Nanobody mutations against a LytTR family regulator

The target is a LytTR family transcriptional regulator from Eubacterium ventriosum, possibly a single domain of it.

Target sequence: MLELKDGRKIIINSIVYTTFSGHYVTIFMSDGEQIQTRSTQKDFEKMMESFGQLIPSFKGVMVNLEQVDGIEEDRFRMKDGEFVPISRRKYGEVKKQYTDFLMKKLMEKEET

Starting nanobody, numbered sequentially like the target: EVQLVESGGGLVQAGGSLRLSCVASGIIASHDVRAWYRQPPGNERDWVATIGLFVTEYADSVKGRFTVSRDNAKNTLYLQMNSLEPEDTATYYCWDYRNKIWGQGTLVTVSS

Co-folded model of the target and the binder:
Amino acid sequence: MLELKDGRKIIINSIVYTTFSGHYVTIFMSDGEQIQTRSTQKDFEKMMESFGQLIPSFKGVMVNLEQVDGIEEDRFRMKDGEFVPISRRKYGEVKKQYTDFLMKKLMEKEET
Amino acid sequence: EVQLVESGGGLVQAGGSLRLSCVASGIIASHDVRAWYRQPPGNERDWVATIGLFVTEYADSVKGRFTVSRDNAKNTLYLQMNSLEPEDTATYYCWDYRNKIWGQGTLVTVSS
Repeated sequence: MLELKDGRKIIINSIVYTTFSGHYVTIFMSDGEQIQTRSTQKDFEKMMESFGQLIPSFKGVMVNLEQVDGIEEDRFRMKDGEFVPISRRKYGEVKKQYTDFLMKKLMEKEET
Repeated sequence: EVQLVESGGGLVQAGGSLRLSCVASGIIASHDVRAWYRQPPGNERDWVATIGLFVTEYADSVKGRFTVSRDNAKNTLYLQMNSLEPEDTATYYCWDYRNKIWGQGTLVTVSS
């Protein structure tokens, strides 16, 4: 559960991706809602990375790995039909983060 | 309930131009990934173009001739079709990926 500065509470798994523009982050929810909050990009990314499933993909954009269906042509294919570019400079690193996430999910499923 | 409504189809001569509209309402979010498909007479629906938050894609057969765009305030998707050819004759459909909803279609006929 994420709590925003204005007291709104967000379920992490319902976040699909976030975008940063100006002084605001826009959080795109799986039900089609958008939630906007004031933050710097650095502060928001640090907070979101602490949950272990949200990573930066491309400048100003974070994706929730729980909401990814795969990687196609150097882009994340999202469950909502979106394609999110992956930074060319960081492609190998980001792809490794995704495959590591998938492996952790498989190991957790086998334990339960 | 009808939540995607296409309009703007009609008869046009080869080489001409036409602009289609798709008005969305109800549960369809303005940022949803949306696409244009077309169904030539007696054939399957073929993908034409997709517009999302981060990328816009076109089928090879329409690149350079068609332009997809949207007006989020009106929740309306557009398809500008230039340099029309008889093989562009089809019923054109709007698709919302998140909700998996089709519009009813608008007929485009290109005469030689």

All structures and binding effects described here are predicted, not measured.

Q: Do the binder mutations H31V, D32L and V55I together improve the fit to the target?

A: Yes, predicted binding improves, and this becomes the running best. In CDR2, I55 keeps valine's contact with target P85 and also reaches target F83. In CDR1, V31 gives up histidine's hydrogen bond to target Q34 and most of its packing, while position 32 has no lasting contact before or after. Extra hydrophobic burial may help, but no single mutation can take the credit.

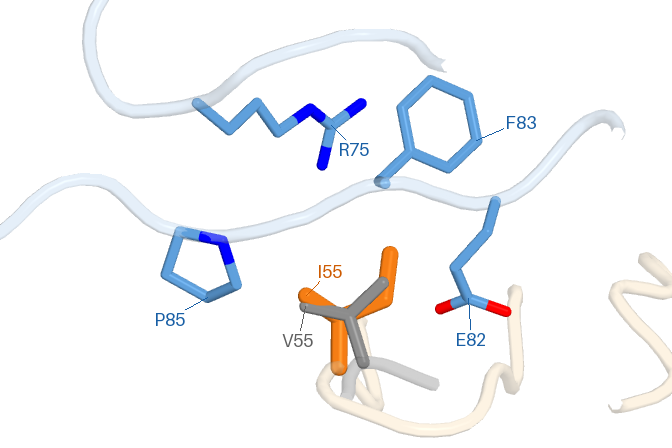
V55I near target R75, F83 and P85, with the old side chain gray, the new one orange and target residues blue. The close-ups each come from a single predicted structure, whose polar contacts are dashed; the text counts only contacts that most of the models share.

Q: Suppose V31Y were present. Would the binder be poorer?

A: Yes, it is predicted to be poorer. Tyrosine rests against target F28 and G32, where valine only grazes F28 and E82, so the contacts do not explain the decline. V31 stays.

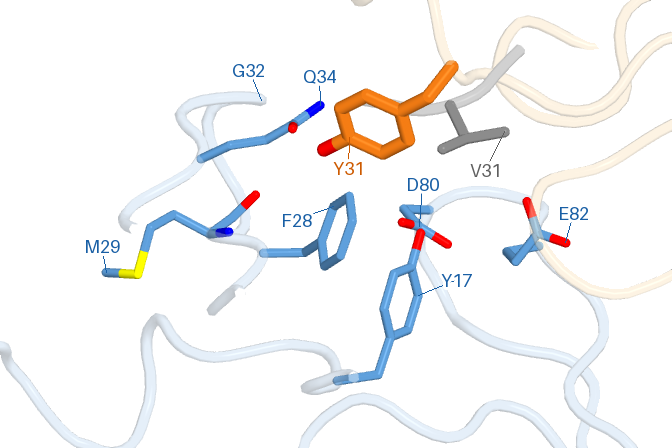
V31Y near target F28, G32 and Q34.

Q: Does V33A make the binder stick better?

A: Yes, predicted binding improves, and A33 joins the running best. In CDR1, valine lies against target G81, E82 and F83. Alanine packs against just E82 but gains a backbone hydrogen bond to it. The smaller side chain probably lets the main chain approach this target strand.

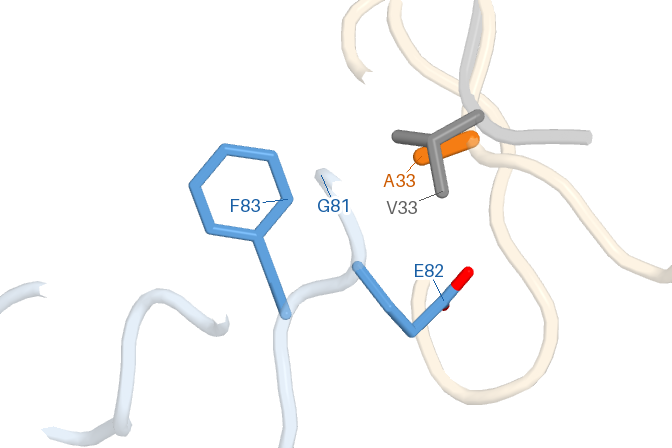
V33A beside target G81, E82 and F83.

Q: Would dropping the combination V31F, F54W and Y97R mean missing a better binder?

A: No, predicted binding declines, so it goes. F31 loses valine's contact with target F28. In CDR2, W54 retains phenylalanine's contacts with target Y17, T19, F58, V61, V84 and P85, adding E82. In CDR3, R97 keeps tyrosine's contacts with target G81 and F83 and hydrogen bonds to the G81 backbone. The loss cannot be assigned to one mutation.

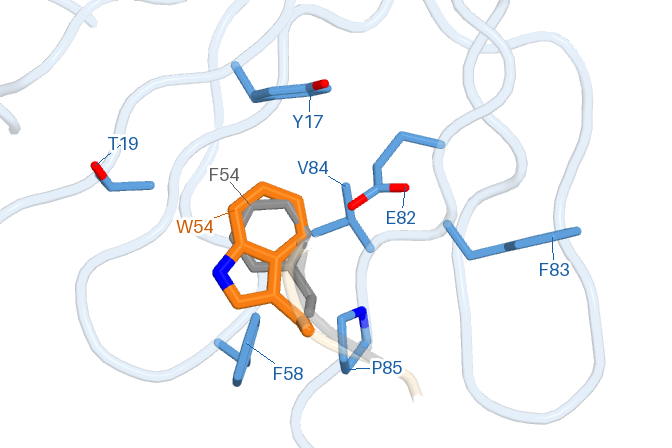
F54W among target Y17, T19, F58, V84 and P85.

Q: Do G52S, F54V and Y97W improve complementarity?

A: No, predicted binding is far worse, and no reliable pose emerges. In the running best, G52 grazes target E82, F54 occupies a largely hydrophobic pocket, and Y97 covers target G81 and F83. Valine may underfill the pocket, though either enlargement could also interfere.

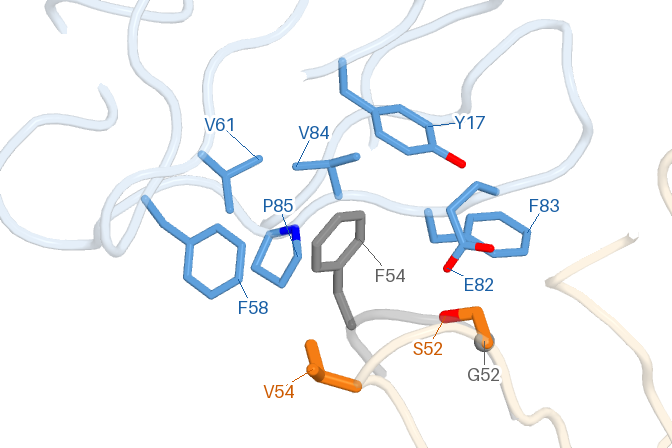
F54V and G52S laid onto the earlier design's pose, near target Y17, F58 and E82.

Q: With E57D, would the binder be poorer?

A: No, it is predicted to be about as good as before. Both acids form a salt bridge from CDR2 to target R75, which apparently tolerates the shorter reach. The running best keeps E57.

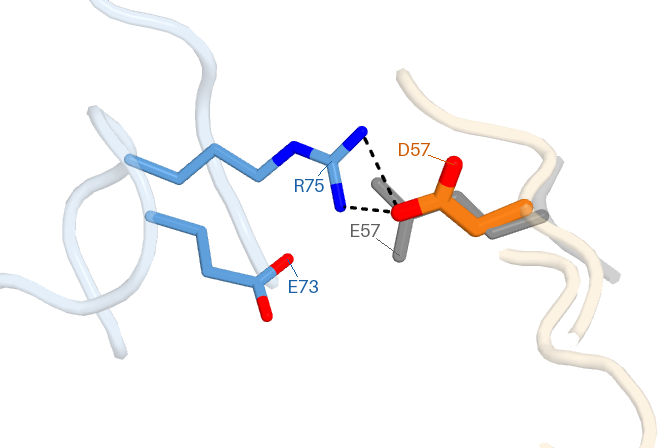
E57D near target E73 and R75.

Q: Do L53K, F54V and I55M give a tighter grip?

A: No, predicted binding falls sharply, leaving no trustworthy pose. These mutations replace three neighbouring hydrophobic residues: L53 against target F28, F54 in the pocket, and I55 against target F83 and P85. Their individual effects cannot be separated.

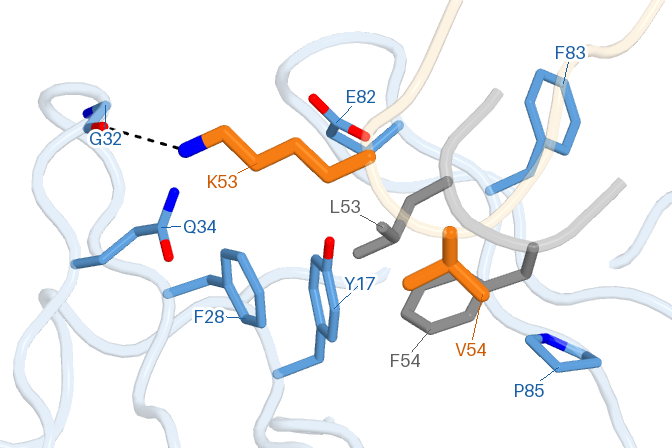
F54V and L53K near target Y17, F28, E82 and P85.

Q: Would leaving out Y97L cost us a better binder?

A: No, predicted binding is much weaker. Leucine still touches target G81 but loses target F83, suggesting that tyrosine's broad ring usefully spans the two. Y97 stays.

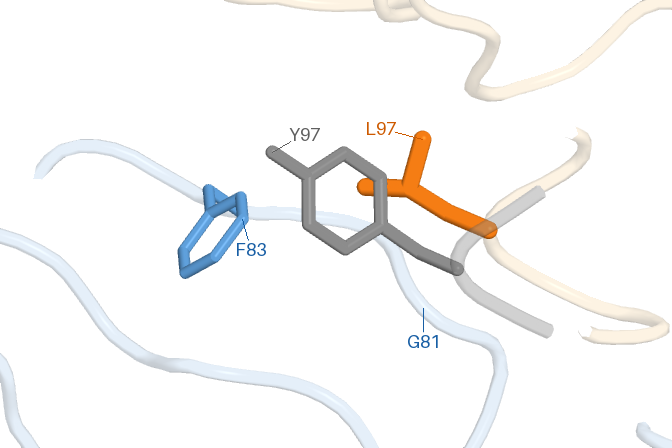
Y97L beside target G81 and F83.

Q: Does F54Y improve the fit?

A: No, predicted binding worsens greatly. The pose shifts, and the ring loses target Y17 and T19 while keeping F58, V61, V84 and P85 and gaining E82. The added hydroxyl may find neither room nor a partner in the pocket.

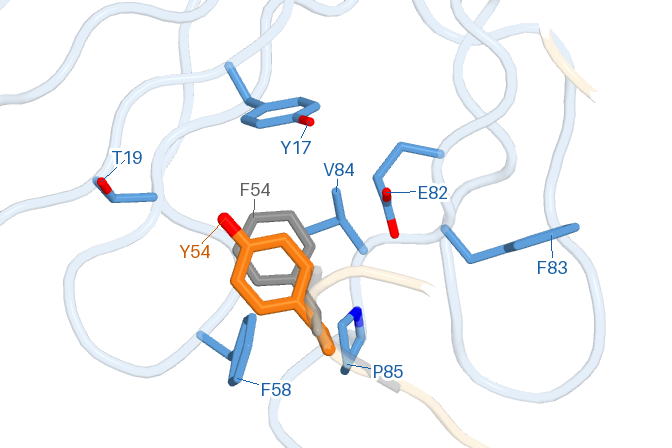
F54Y among target Y17, T19, F58, V84 and P85.

Q: Suppose we make L53V. Is the binder poorer?

A: Yes, the prediction is weaker binding. Valine keeps the backbone hydrogen bond to target E82 and packs there, but no longer reaches target F28. Binder A33 also loses its hydrogen bond to E82. Leucine's extra length seems useful, and it stays.

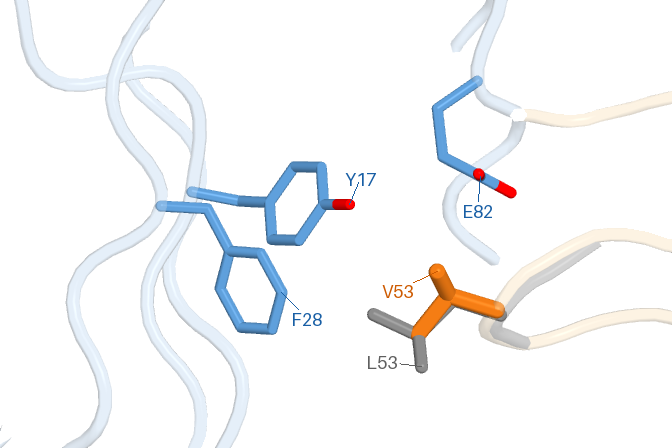
L53V near target Y17, F28 and E82.

Q: Does V31Y, now alongside A33, make the binder stick better?

A: Yes, predicted binding improves, and Y31 enters the running best. Valine touches only target F28, whereas tyrosine lies against F28 and Q34. Binder L32 also gains target D80, and binder L53 gains target Y17. The same mutation was unfavorable with V33, so alanine may seat the loop in a way that suits the ring.

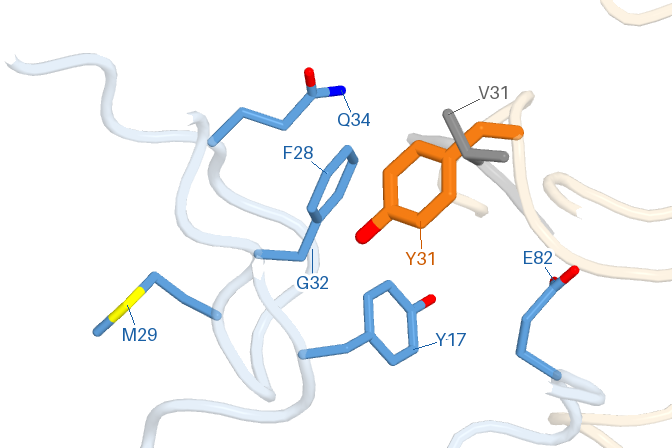
V31Y near target Y17, F28 and Q34.

Q: If we discard I55R, do we miss a better binder?

A: No, predicted binding drops steeply. Arginine leaves target F83 and P85 and sits against target R75, bringing two positive charges together. Binder A33 loses its hydrogen bond to target E82, and binder Y97 loses target F83. Lost packing and repulsion probably both contribute.

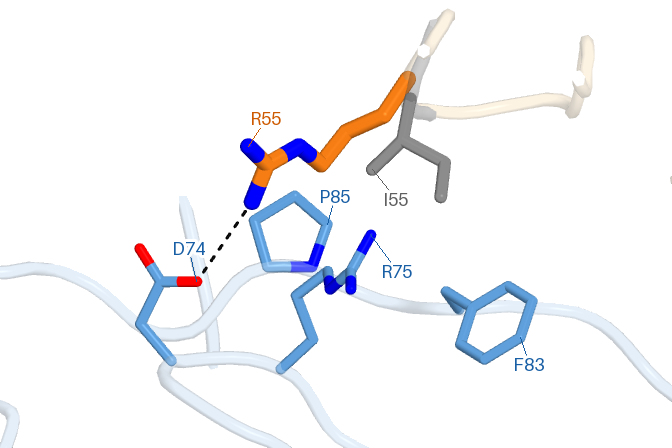
I55R near target D74, R75, F83 and P85.

Q: Does I55S improve complementarity?

A: No, predicted binding is far worse. Serine loses target F83 and P85 and only brushes R75. Since it carries no charge, losing that hydrophobic packing appears costly even without repulsion. I55 stays.

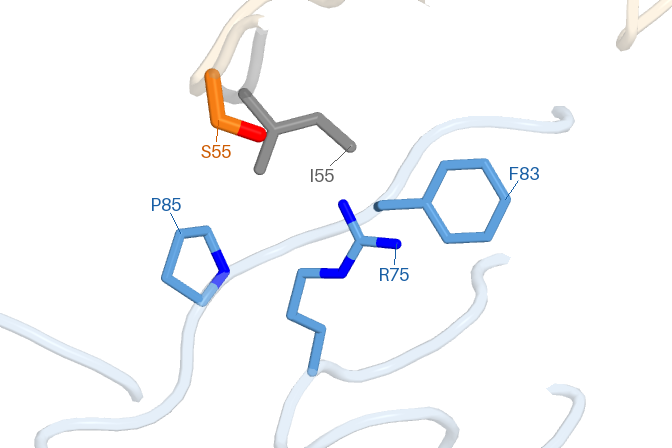
I55S near target R75, F83 and P85.

Q: Would Y31K, F54M and I55L together make a poorer binder?

A: Yes, a much poorer one in the prediction, with no dependable pose. The design removes the ring against target F28 and Q34, removes the ring in the pocket, and changes the branching against target F83 and P85. Any of these could be responsible.

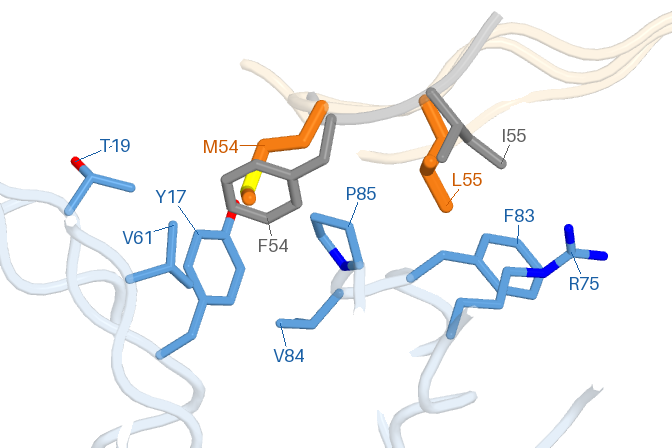
F54M and I55L near target Y17, V61, F83 and P85.

Q: Do A29S, L53R and R98F strengthen binding?

A: No, predicted binding is far weaker. In CDR1, S29 skims target G32 just as alanine does. R53 keeps target Y17, F28 and the backbone hydrogen bond to E82, but loses packing against E82. In CDR3, F98 keeps target D80 and adds D31, while giving up arginine's hydrogen bond to the target S30 backbone. Binder L32 loses target D80, and binder A33 loses its hydrogen bond.

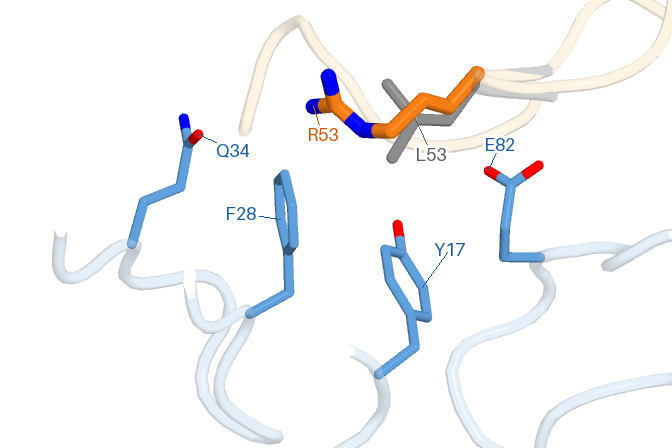
L53R near target Y17, F28, Q34 and E82.

Q: Would passing over L53R on its own mean missing a better binder?

A: No, predicted binding declines. Arginine gains a hydrogen bond to target Y17, but its packing against E82 and those same contacts of binder L32 and A33 disappear. The long, charged side chain may unsettle CDR1. The triple fares worse still, suggesting that A29S, R98F or both add a cost.

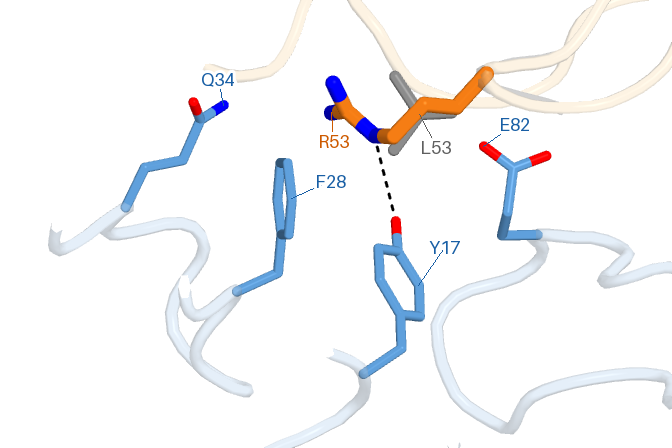
L53R alone, near target Y17, F28, Q34 and E82.

Q: Does F54I fit the target better?

A: No, predicted binding worsens. Isoleucine retains target V61, V84 and P85 but loses Y17, T19, F58 and E82. It is suitably hydrophobic, yet apparently too short to fill the pocket. F54 stays.

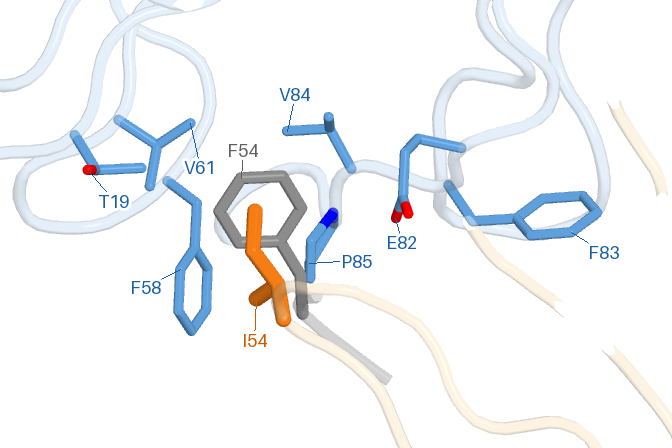
F54I among target T19, F58, V61, V84 and P85.

Q: Suppose L53S were present. Would the binder be poorer?

A: Yes, it is predicted to be far poorer. Serine keeps the backbone hydrogen bond to target E82 and adds another bond to that residue, but loses leucine's packing against target Y17, F28 and E82. The polar contact seems a poor substitute for covering two aromatic rings.

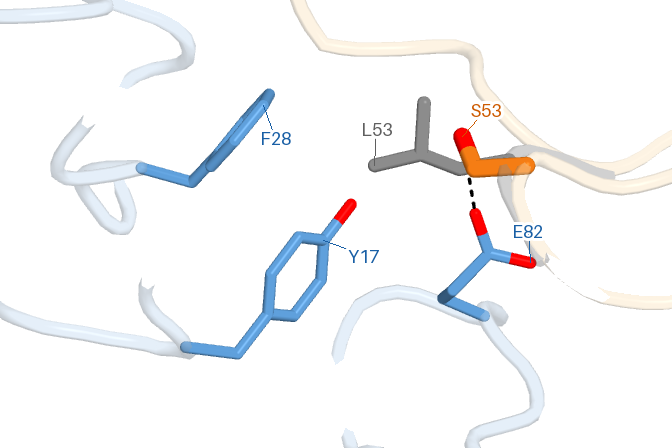
L53S near target Y17, F28 and E82.

Q: Does F54R make the binder stick better?

A: No, predicted binding falls sharply, and the binder cannot be placed with confidence. Phenylalanine lies among target Y17, F58, V61, V84 and P85, where burying a charge is likely to be expensive.

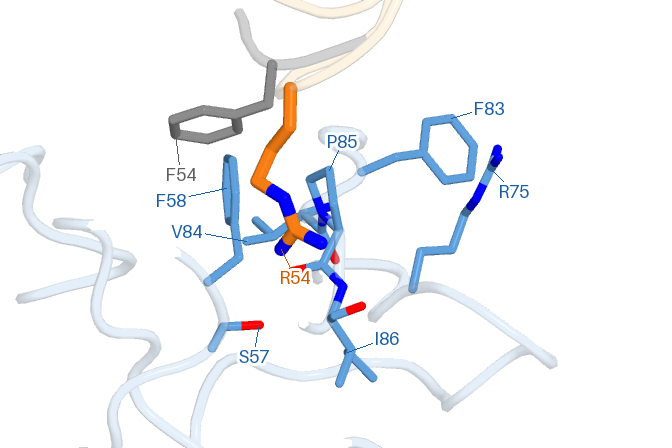
F54R laid onto the earlier design's pose, near target F58, V84 and P85.

The best design overall carries H31Y, D32L, V33A and V55I. It has a confidently modelled interface and is predicted to bind far better than the starting nanobody.

Final sequence: EVQLVESGGGLVQAGGSLRLSCVASGIIASYLARAWYRQPPGNERDWVATIGLFITEYADSVKGRFTVSRDNAKNTLYLQMNSLEPEDTATYYCWDYRNKIWGQGTLVTVSS

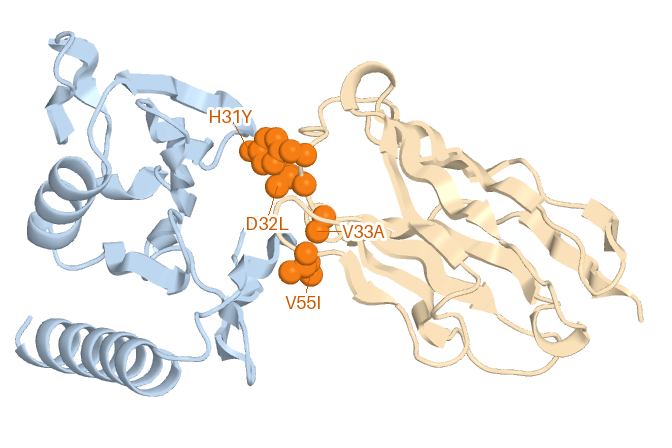
The whole final complex, with the target pale blue, the binder pale orange and side chains that differ from the start as orange spheres.

The predictions favor a hydrophobic CDR2 against this target's strands. Binder position 54 wants phenylalanine in the pocket formed by target Y17, T19, F58, V61, V84 and P85. Beside it, leucine at 53 covers target Y17 and F28, and isoleucine at 55 covers target F83 and P85.

Around that core, the predictions favor a small alanine at binder position 33, with a backbone hydrogen bond to target E82, and, once it is present, tyrosine at 31 against target F28 and Q34. Tyrosine suits binder position 97, spanning target G81 and F83, and either acid at 57 can pair with target R75. Binder L32 and R98 touch target D80, though neither is tested alone.

The predictions argue against shorter side chains or positive charges at binder positions 53 to 55, a hydroxyl on the ring at 54, and leucine at 97.